Mutating an antibody Fv against a GIY-YIG domain-containing protein

The target is a GIY-YIG domain-containing protein from Bacteroidota, or possibly one domain of it: MRKTQELLAELEKYENKGRFQFRINDVLSLVCNIPIRKDYSGLYAFYSENKELVYVGISGREGSEGNIIHRKDGLRGRFLTGKQFGQRRSISLPIQMKLDGISTLEIHWFVTCGDNAKDIPRPIEKAIIEMFKLENNGKRPKWNKRD

The starting Fv, numbered sequentially along each of its heavy and light chains, is: VH: QVQLQQSGADLVRPGASVKLSCTASGFTLTGYNIHWVKQRPEQGLEWIGRINPKNGDTKYAPKFQDKATLTADTSSNTAYLQLSSLTSEDTAVYYCGRENVYISWGQGTTLTVSS VL: DIVMTQSQKLMSTSVGDRVSITCKASQIRIFSGAWYQQKPGQSPKPLIYLAFMRATGVPDRFTGSGSGTDFTLTINNVQSDDLADYFCLQRSGSTITFGAGTKLELK

In silico complex, binder last:
Amino acid sequence: MRKTQELLAELEKYENKGRFQFRINDVLSLVCNIPIRKDYSGLYAFYSENKELVYVGISGREGSEGNIIHRKDGLRGRFLTGKQFGQRRSISLPIQMKLDGISTLEIHWFVTCGDNAKDIPRPIEKAIIEMFKLENNGKRPKWNKRD
Amino acid sequence: QVQLQQSGADLVRPGASVKLSCTASGFTLTGYNIHWVKQRPEQGLEWIGRINPKNGDTKYAPKFQDKATLTADTSSNTAYLQLSSLTSEDTAVYYCGRENVYISWGQGTTLTVSS
Amino acid sequence: DIVMTQSQKLMSTSVGDRVSITCKASQIRIFSGAWYQQKPGQSPKPLIYLAFMRATGVPDRFTGSGSGTDFTLTINNVQSDDLADYFCLQRSGSTITFGAGTKLELK
Repeated sequence: MRKTQELLAELEKYENKGRFQFRINDVLSLVCNIPIRKDYSGLYAFYSENKELVYVGISGREGSEGNIIHRKDGLRGRFLTGKQFGQRRSISLPIQMKLDGISTLEIHWFVTCGDNAKDIPRPIEKAIIEMFKLENNGKRPKWNKRD
Repeated sequence: QVQLQQSGADLVRPGASVKLSCTASGFTLTGYNIHWVKQRPEQGLEWIGRINPKNGDTKYAPKFQDKATLTADTSSNTAYLQLSSLTSEDTAVYYCGRENVYISWGQGTTLTVSS
Repeated sequence: DIVMTQSQKLMSTSVGDRVSITCKASQIRIFSGAWYQQKPGQSPKPLIYLAFMRATGVPDRFTGSGSGTDFTLTINNVQSDDLADYFCLQRSGSTITFGAGTKLELK
């Protein structure tokens, strides 16, 4: 986990970043502090209360012209309306947290492509997952499905 | 294809100024940061600076702050490096580069400063 | 003020060999670490980013590794076409710093 933790710590280089907690009984949109910006793309990482990385996800992709294509309503919109475990996160996260014995998620987010930073998030997500696999016998973070 | 097409080789006199161009094709310039670097045969690569073409924000290496000016023209999809008060030390190949998680460089422009 | 140090300026090898080129950063820079190939008269070509990810079109015989401040580019089964200068770089926020380069040549 040491190299994976070093990779995750390097994300702090992004000026536009934040973190919040999500408990099972919270309203996700009310605790989420990701900015409302259609032109923000980036990455979010979920941690259990034991500081274990359980998920890495992204918003935004590289278009055919090599440009960023932001998701509708940007990083915040993708995070709030995205499906995980077959349903919207607002529904699925509390259920999956109960199943896995997690009472609180710490969610870190990073605008990797926005006002000044211009990094496409997919390669960063891949690097984190590949390093995690190297340190965990080929296993991905608990909530990341296979490619 | 994603490409940065740089202006052709230039021969200029000491004391003059020059403006080197870097035109993006296959992508929109305002979606990325553009870097400029200098390469001399025995000196390796030196970072000159970076521009954000969307908002015009720039940052320069300290040694180039009074030498270089970075601009961008979003209507022509072109970034520019202006070098002033040229001396023989400015003779080099200059590259522009599109920033993502790695940098994709243009083909380079050879600048020769000679009397 | 991140300094990237490549202590070997020249390395000699043979076709088919495995060669490792090293670079040391003055601070921890895993995500920012990258490797580039440059042949005479050509622009630098990206090889490795984020210390270990191959850039598009780079053969899998090129591998990157790193921990903390130490980065290694490994070329397996060296080809004659791999004779070039190799340099590391890092990008910290807006700034870039470069290693001085390592020239790879045939014995």

All structures and outcomes described here are computed predictions about the interface, not measurements.

The first round makes heavy N33→Q in CDR-H1, where the asparagine hydrogen-bonds to the backbone of target N116 and rests against target K118. The mutation is predicted to weaken binding greatly relative to the starting design, which remains the baseline. Glutamine keeps the K118 contact but loses the hydrogen bond, probably because its extra methylene carries the amide out of position.

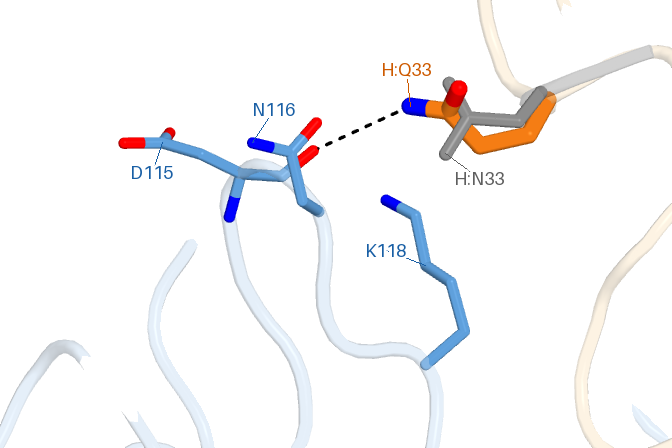
Heavy N33→Q beside target D115, N116 and K118, with the old side chain gray, the new one orange and target residues blue. The close-ups each come from a single predicted structure, whose polar contacts are dashed; the description keeps to bonds found in a majority of the models.

Light Y49→K replaces a framework tyrosine that lies against target P123. The modelled interaction gets weaker. Lysine finds no lasting partner, although light S32 gains a hydrogen bond to target E10. Aromatic rings stack well on proline, and a flexible, charged chain is likely a poor substitute.

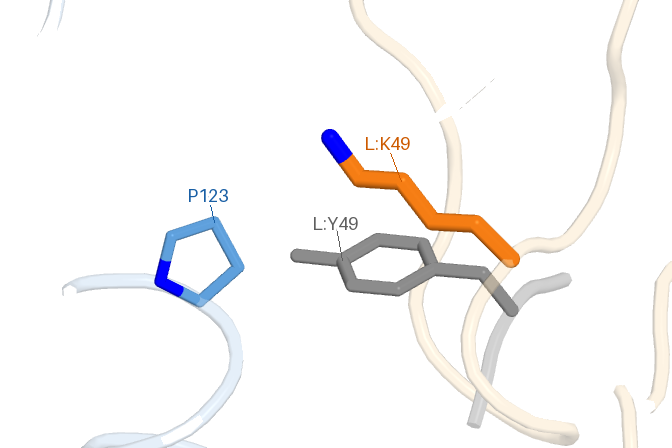
Light Y49→K beside target P123.

In CDR-L3, light R91→E reverses the charge of an arginine that forms a salt bridge with target D119 while sitting near the positive target K13. This is computed to be strongly unfavorable. Glutamate holds no stable contact, and light I30 leaves target L7, though heavy T30 and V101 gain backbone hydrogen bonds. Repulsion from target D119 is a plausible cause.

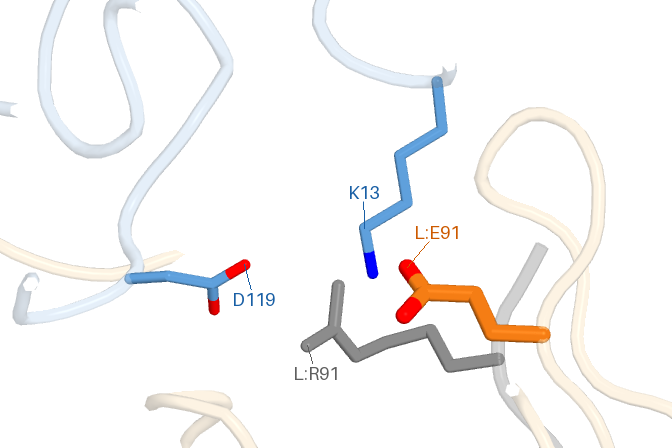
Light R91→E with target K13 and D119.

The next round pairs heavy G31→W in CDR-H1 with heavy N100→V in CDR-H3. The glycine only grazes target K118, whereas the asparagine lies against target I120 and hydrogen-bonds to its backbone. Together the mutations are expected to reduce affinity. Tryptophan reaches target N67, but valine makes only glancing contacts. Its side chain cannot hydrogen-bond, which may matter, although either mutation could be responsible.

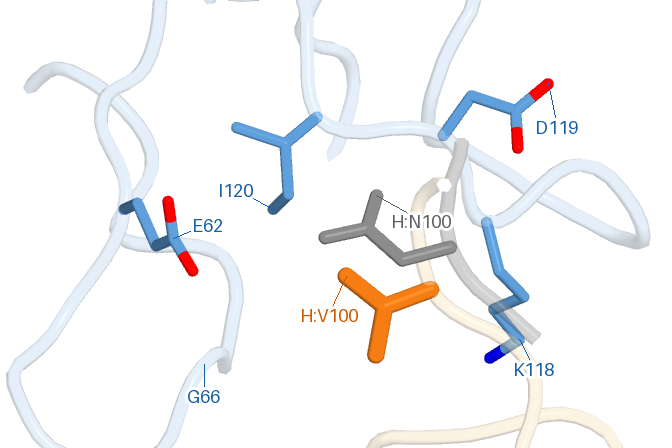
Heavy N100→V among target G66, K118, D119 and I120.

Heavy R98→N shortens a CDR-H3 residue that lightly brushes target E65 and G66. The change is expected to hurt. Asparagine has no persistent target contact, and packing is lost between heavy Y32 and target N67 and between light I30 and target L7. The arginine may offer useful positive charge near target E62 and E65, or support the neighboring loops.

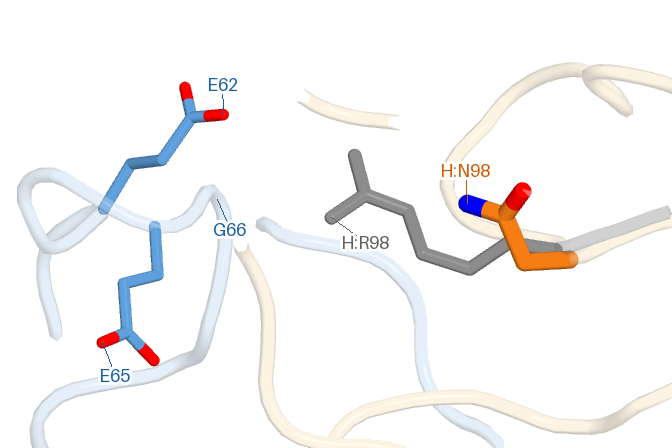
Heavy R98→N near target E62, E65 and G66.

Heavy N33→Y comes with light I30→N in CDR-L1. The heavy asparagine bonds to the backbone of target N116, while the isoleucine touches target L7 and bonds through its own backbone to target E10. Predicted binding is essentially unchanged, and neither mutation is kept. Tyrosine preserves the N116 backbone bond and lies against target N116 and K118. However, light N30 scarcely meets the target, and heavy N52 loses its bonds to target D115 and N116. Gains and losses may cancel.

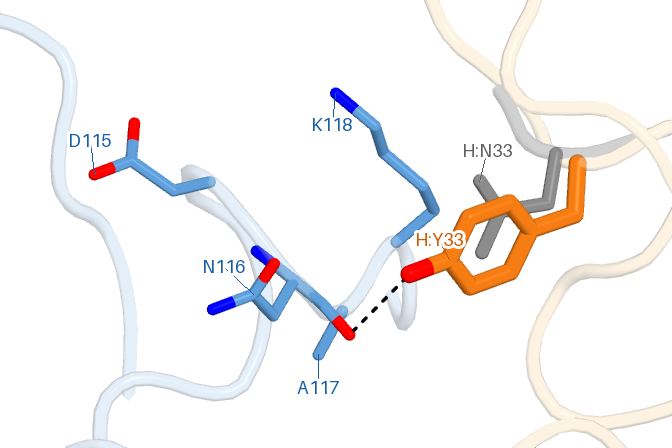
Heavy N33→Y beside target D115 through K118.

Light R91→V puts a small, neutral side chain in place of the arginine near target D119 and K13. The modelled interaction stays about the same, so the baseline stands. The salt bridge disappears, as do the contacts of heavy N52 with target N116 and light I30 with target L7, while heavy V101 gains a backbone bond to target D119. The bridge seems dispensable, perhaps because repulsion from K13 offsets it.

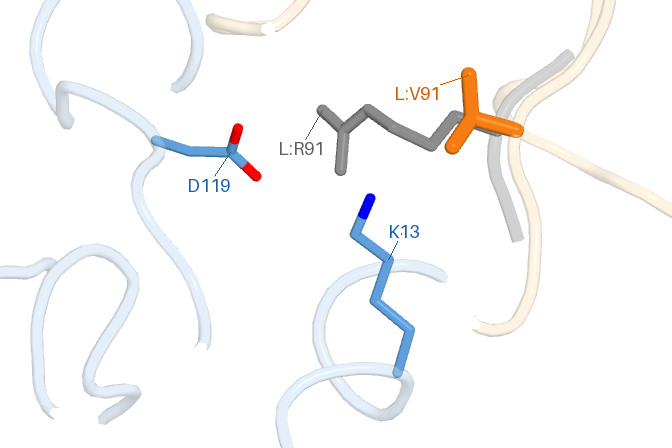
Light R91→V with target K13 and D119.

Heavy N100→D is tried alongside light R29→T in CDR-L1. The asparagine bonds to the backbone of target I120, and the arginine just skims target E10. The pair is computed to be roughly neutral and is not carried forward. The Fv adopts a different pose, with aspartate only brushing target K118 and threonine target L7, so the result says little about either position in the original arrangement.

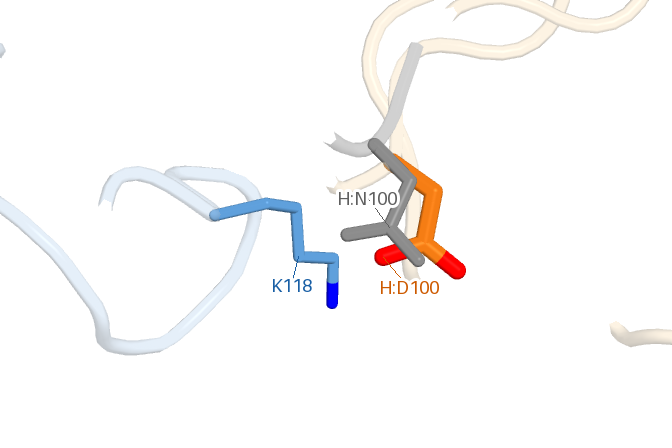
Heavy N100→D near target K118.

Light R91→W exchanges the arginine that pairs with target D119 for a broad aromatic ring. This is expected to hurt badly. The complex can no longer be modelled with confidence, so contacts cannot explain the result. Since valine is tolerated, rigid bulk is a likelier problem than the missing charge.

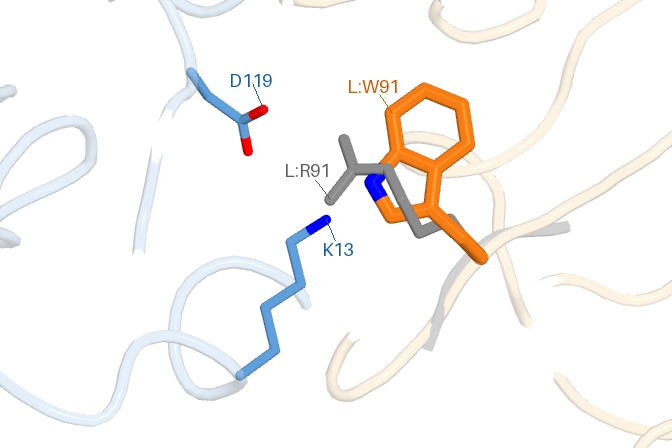
Light R91→W with target K13 and D119.

Heavy T30→D and light F31→D add an acid to the first CDR of each chain. The threonine hardly reaches target K118, but the phenylalanine sits against target L7, E10 and I124 and bonds through its backbone to E10. The modelled interaction gets much weaker. No reliable pose emerges, and the mutations cannot be separated, though an acid seems ill suited to a hydrophobic patch bordered by target E10.

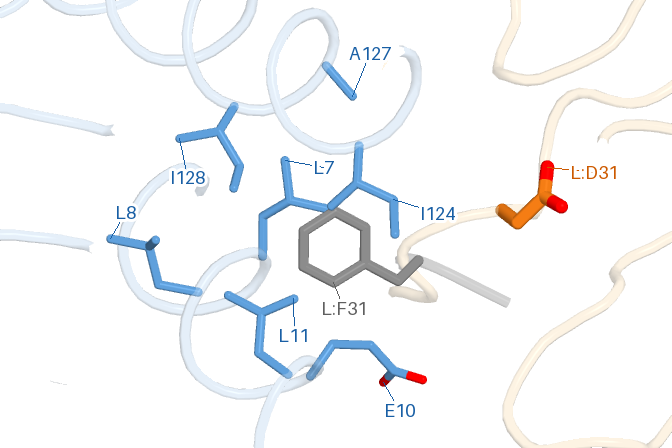
Light F31→D among target L7, E10, I124 and A127.

Heavy N33→S shortens the residue that bonds to the backbone of target N116 and touches target K118. Affinity is expected to fall sharply. The placement of the Fv becomes uncertain, leaving no contacts to interpret. Serine may be too short for the bond that asparagine and tyrosine both make.

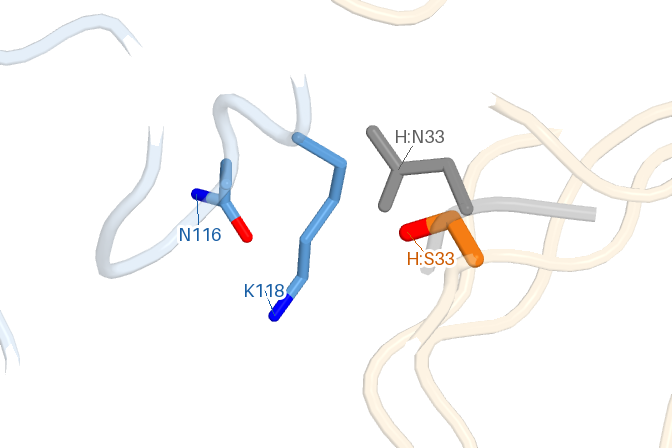
Heavy N33→S beside target N116 and K118.

In CDR-H2, heavy R50→L replaces an arginine in marginal contact with target N116. The mutation is computed to be highly unfavorable. It yields no dependable pose, and so slight a contact does not explain the loss. The arginine may help shape the surrounding loops.

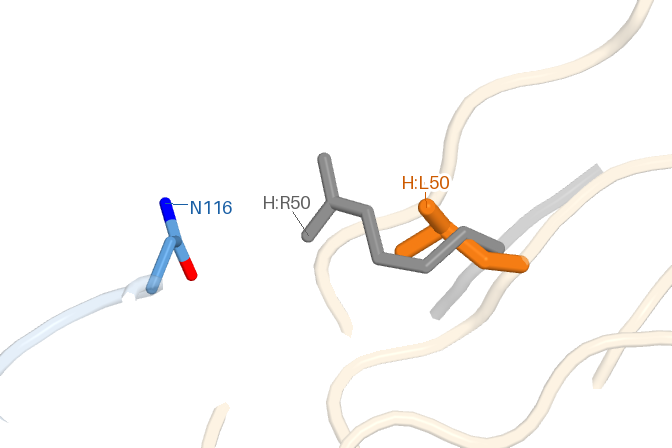
Heavy R50→L near target N116.

Light I30→R and light Y49→W together change the isoleucine at target L7 and E10 and the tyrosine at target P123. The pair is predicted to strengthen binding greatly and becomes the baseline. Arginine lies along target A9 and E10, and tryptophan keeps the P123 contact. Light L50 now meets target L7 and heavy V101 gains a backbone bond to target D119, though heavy N52 loses its bond to target N116. A larger ring on proline and a positive charge near glutamate could both contribute, but neither is tested alone.

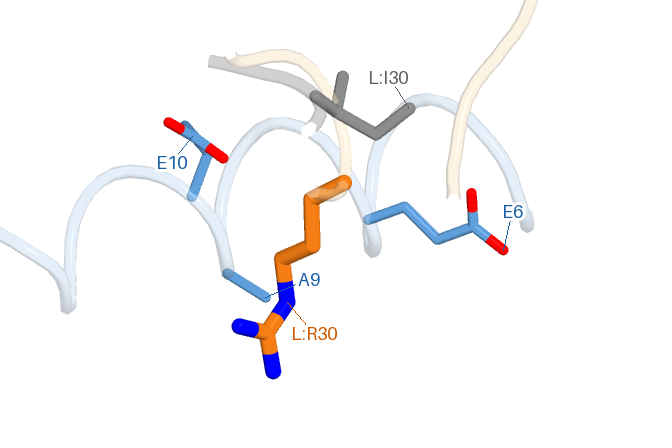
Light I30→R beside target E6, A9 and E10.

On this baseline, light M53→L alters a CDR-L2 methionine resting on target K126, A127 and E130. Expected affinity hardly moves, and methionine stays. The pose shifts, placing leucine against target L7 and A127. Heavy T28 gains contacts with target E65 and N67, while heavy V101 and light F31 lose some packing, in what may be an even exchange.

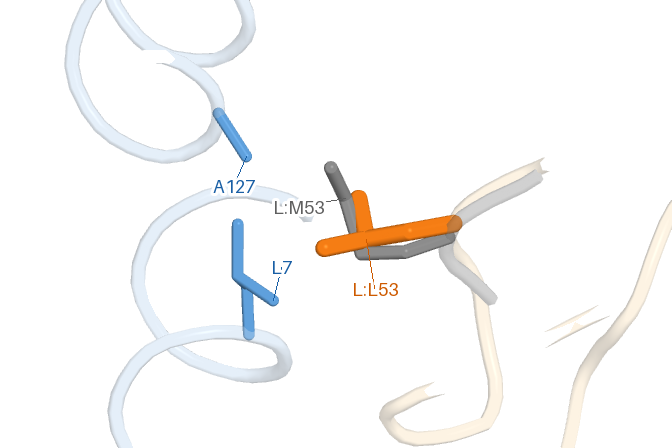
Light M53→L beside target L7 and A127.

Heavy V101→N introduces an amide into CDR-H3, where valine touches target D119, P123 and I124 and bonds through its backbone to D119. The mutation is expected to enhance affinity and joins the baseline. Asparagine keeps the D119 contacts and trades P123 and I124 for target I120, hydrogen-bonding to its backbone. Heavy T30 and Y32 also gain hydrogen bonds, although heavy R98 loses a salt bridge to target E62. The added bonds probably outweigh the lost contacts.

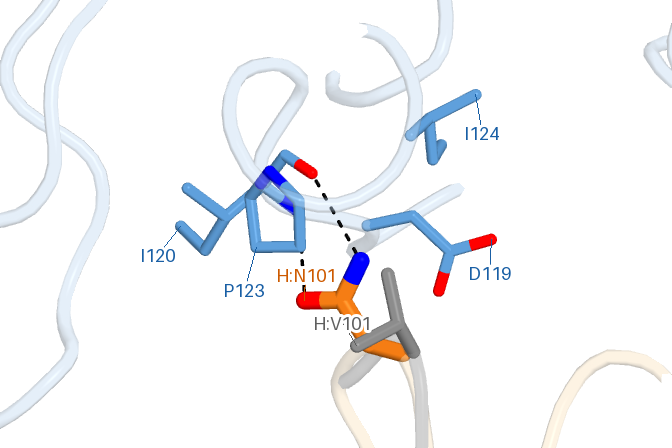
Heavy V101→N among target D119, I120, P123 and I124.

Light R30→H replaces an arginine that now leans on target A9. The predicted effect is negligible, so the baseline keeps arginine. Histidine contacts target E6 and E10, and light G68 gains a backbone bond to E6. This stretch of helix appears to accommodate either side chain.

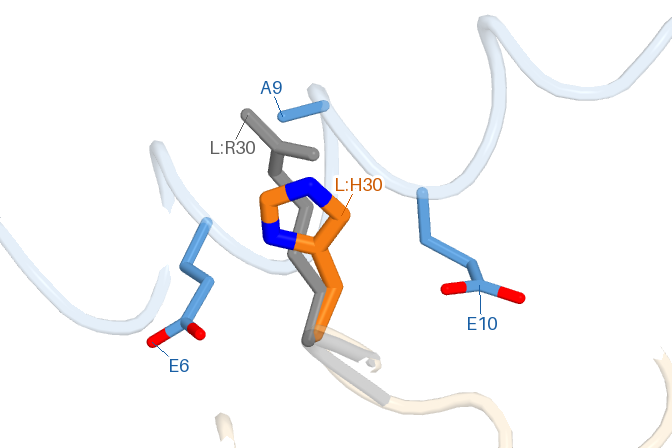
Light R30→H beside target E6, A9 and E10.

The best design carries light I30→R, light Y49→W and heavy V101→N, and is predicted to bind far better than the start, with a confidently modelled interface: VH: QVQLQQSGADLVRPGASVKLSCTASGFTLTGYNIHWVKQRPEQGLEWIGRINPKNGDTKYAPKFQDKATLTADTSSNTAYLQLSSLTSEDTAVYYCGRENNYISWGQGTTLTVSS VL: DIVMTQSQKLMSTSVGDRVSITCKASQIRRFSGAWYQQKPGQSPKPLIWLAFMRATGVPDRFTGSGSGTDFTLTINNVQSDDLADYFCLQRSGSTITFGAGTKLELK

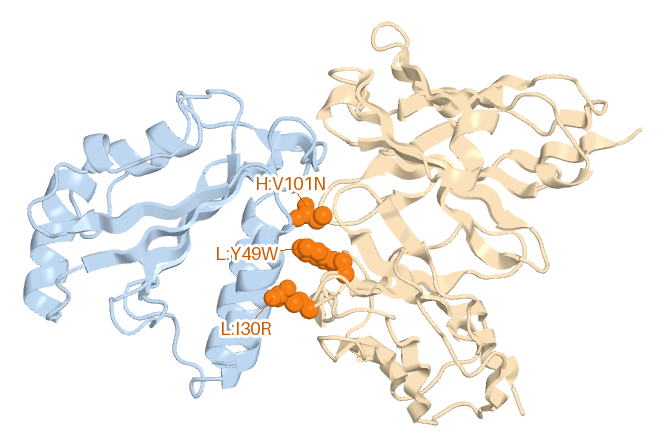
The final complex, with the target pale blue, the binder pale orange and the mutated side chains as orange spheres.

Against this target, the predictions favor a heavy chain that hydrogen-bonds to loop backbones. Heavy Y32 serves target E65 through N67, while asparagines at heavy 33, 52, 100 and 101 engage target D115 through I120. Geometry appears to matter at heavy 33, where glutamine and serine fare poorly. Heavy R50 and R98 are favored over the replacements tried, despite their sparse contacts.

On the light chain, the models favor aromatic and hydrophobic side chains against the target helices: a ring at light 49 on target P123, and light F31, L50, F52 and M53 around target L7, A127 and M131. Light 30 accepts arginine or histidine, and light 91 arginine or valine. The predictions argue against lysine at light 49, glutamate or tryptophan at light 91 and, less certainly because they come from paired mutations, aspartate at light 31 and valine at heavy 100.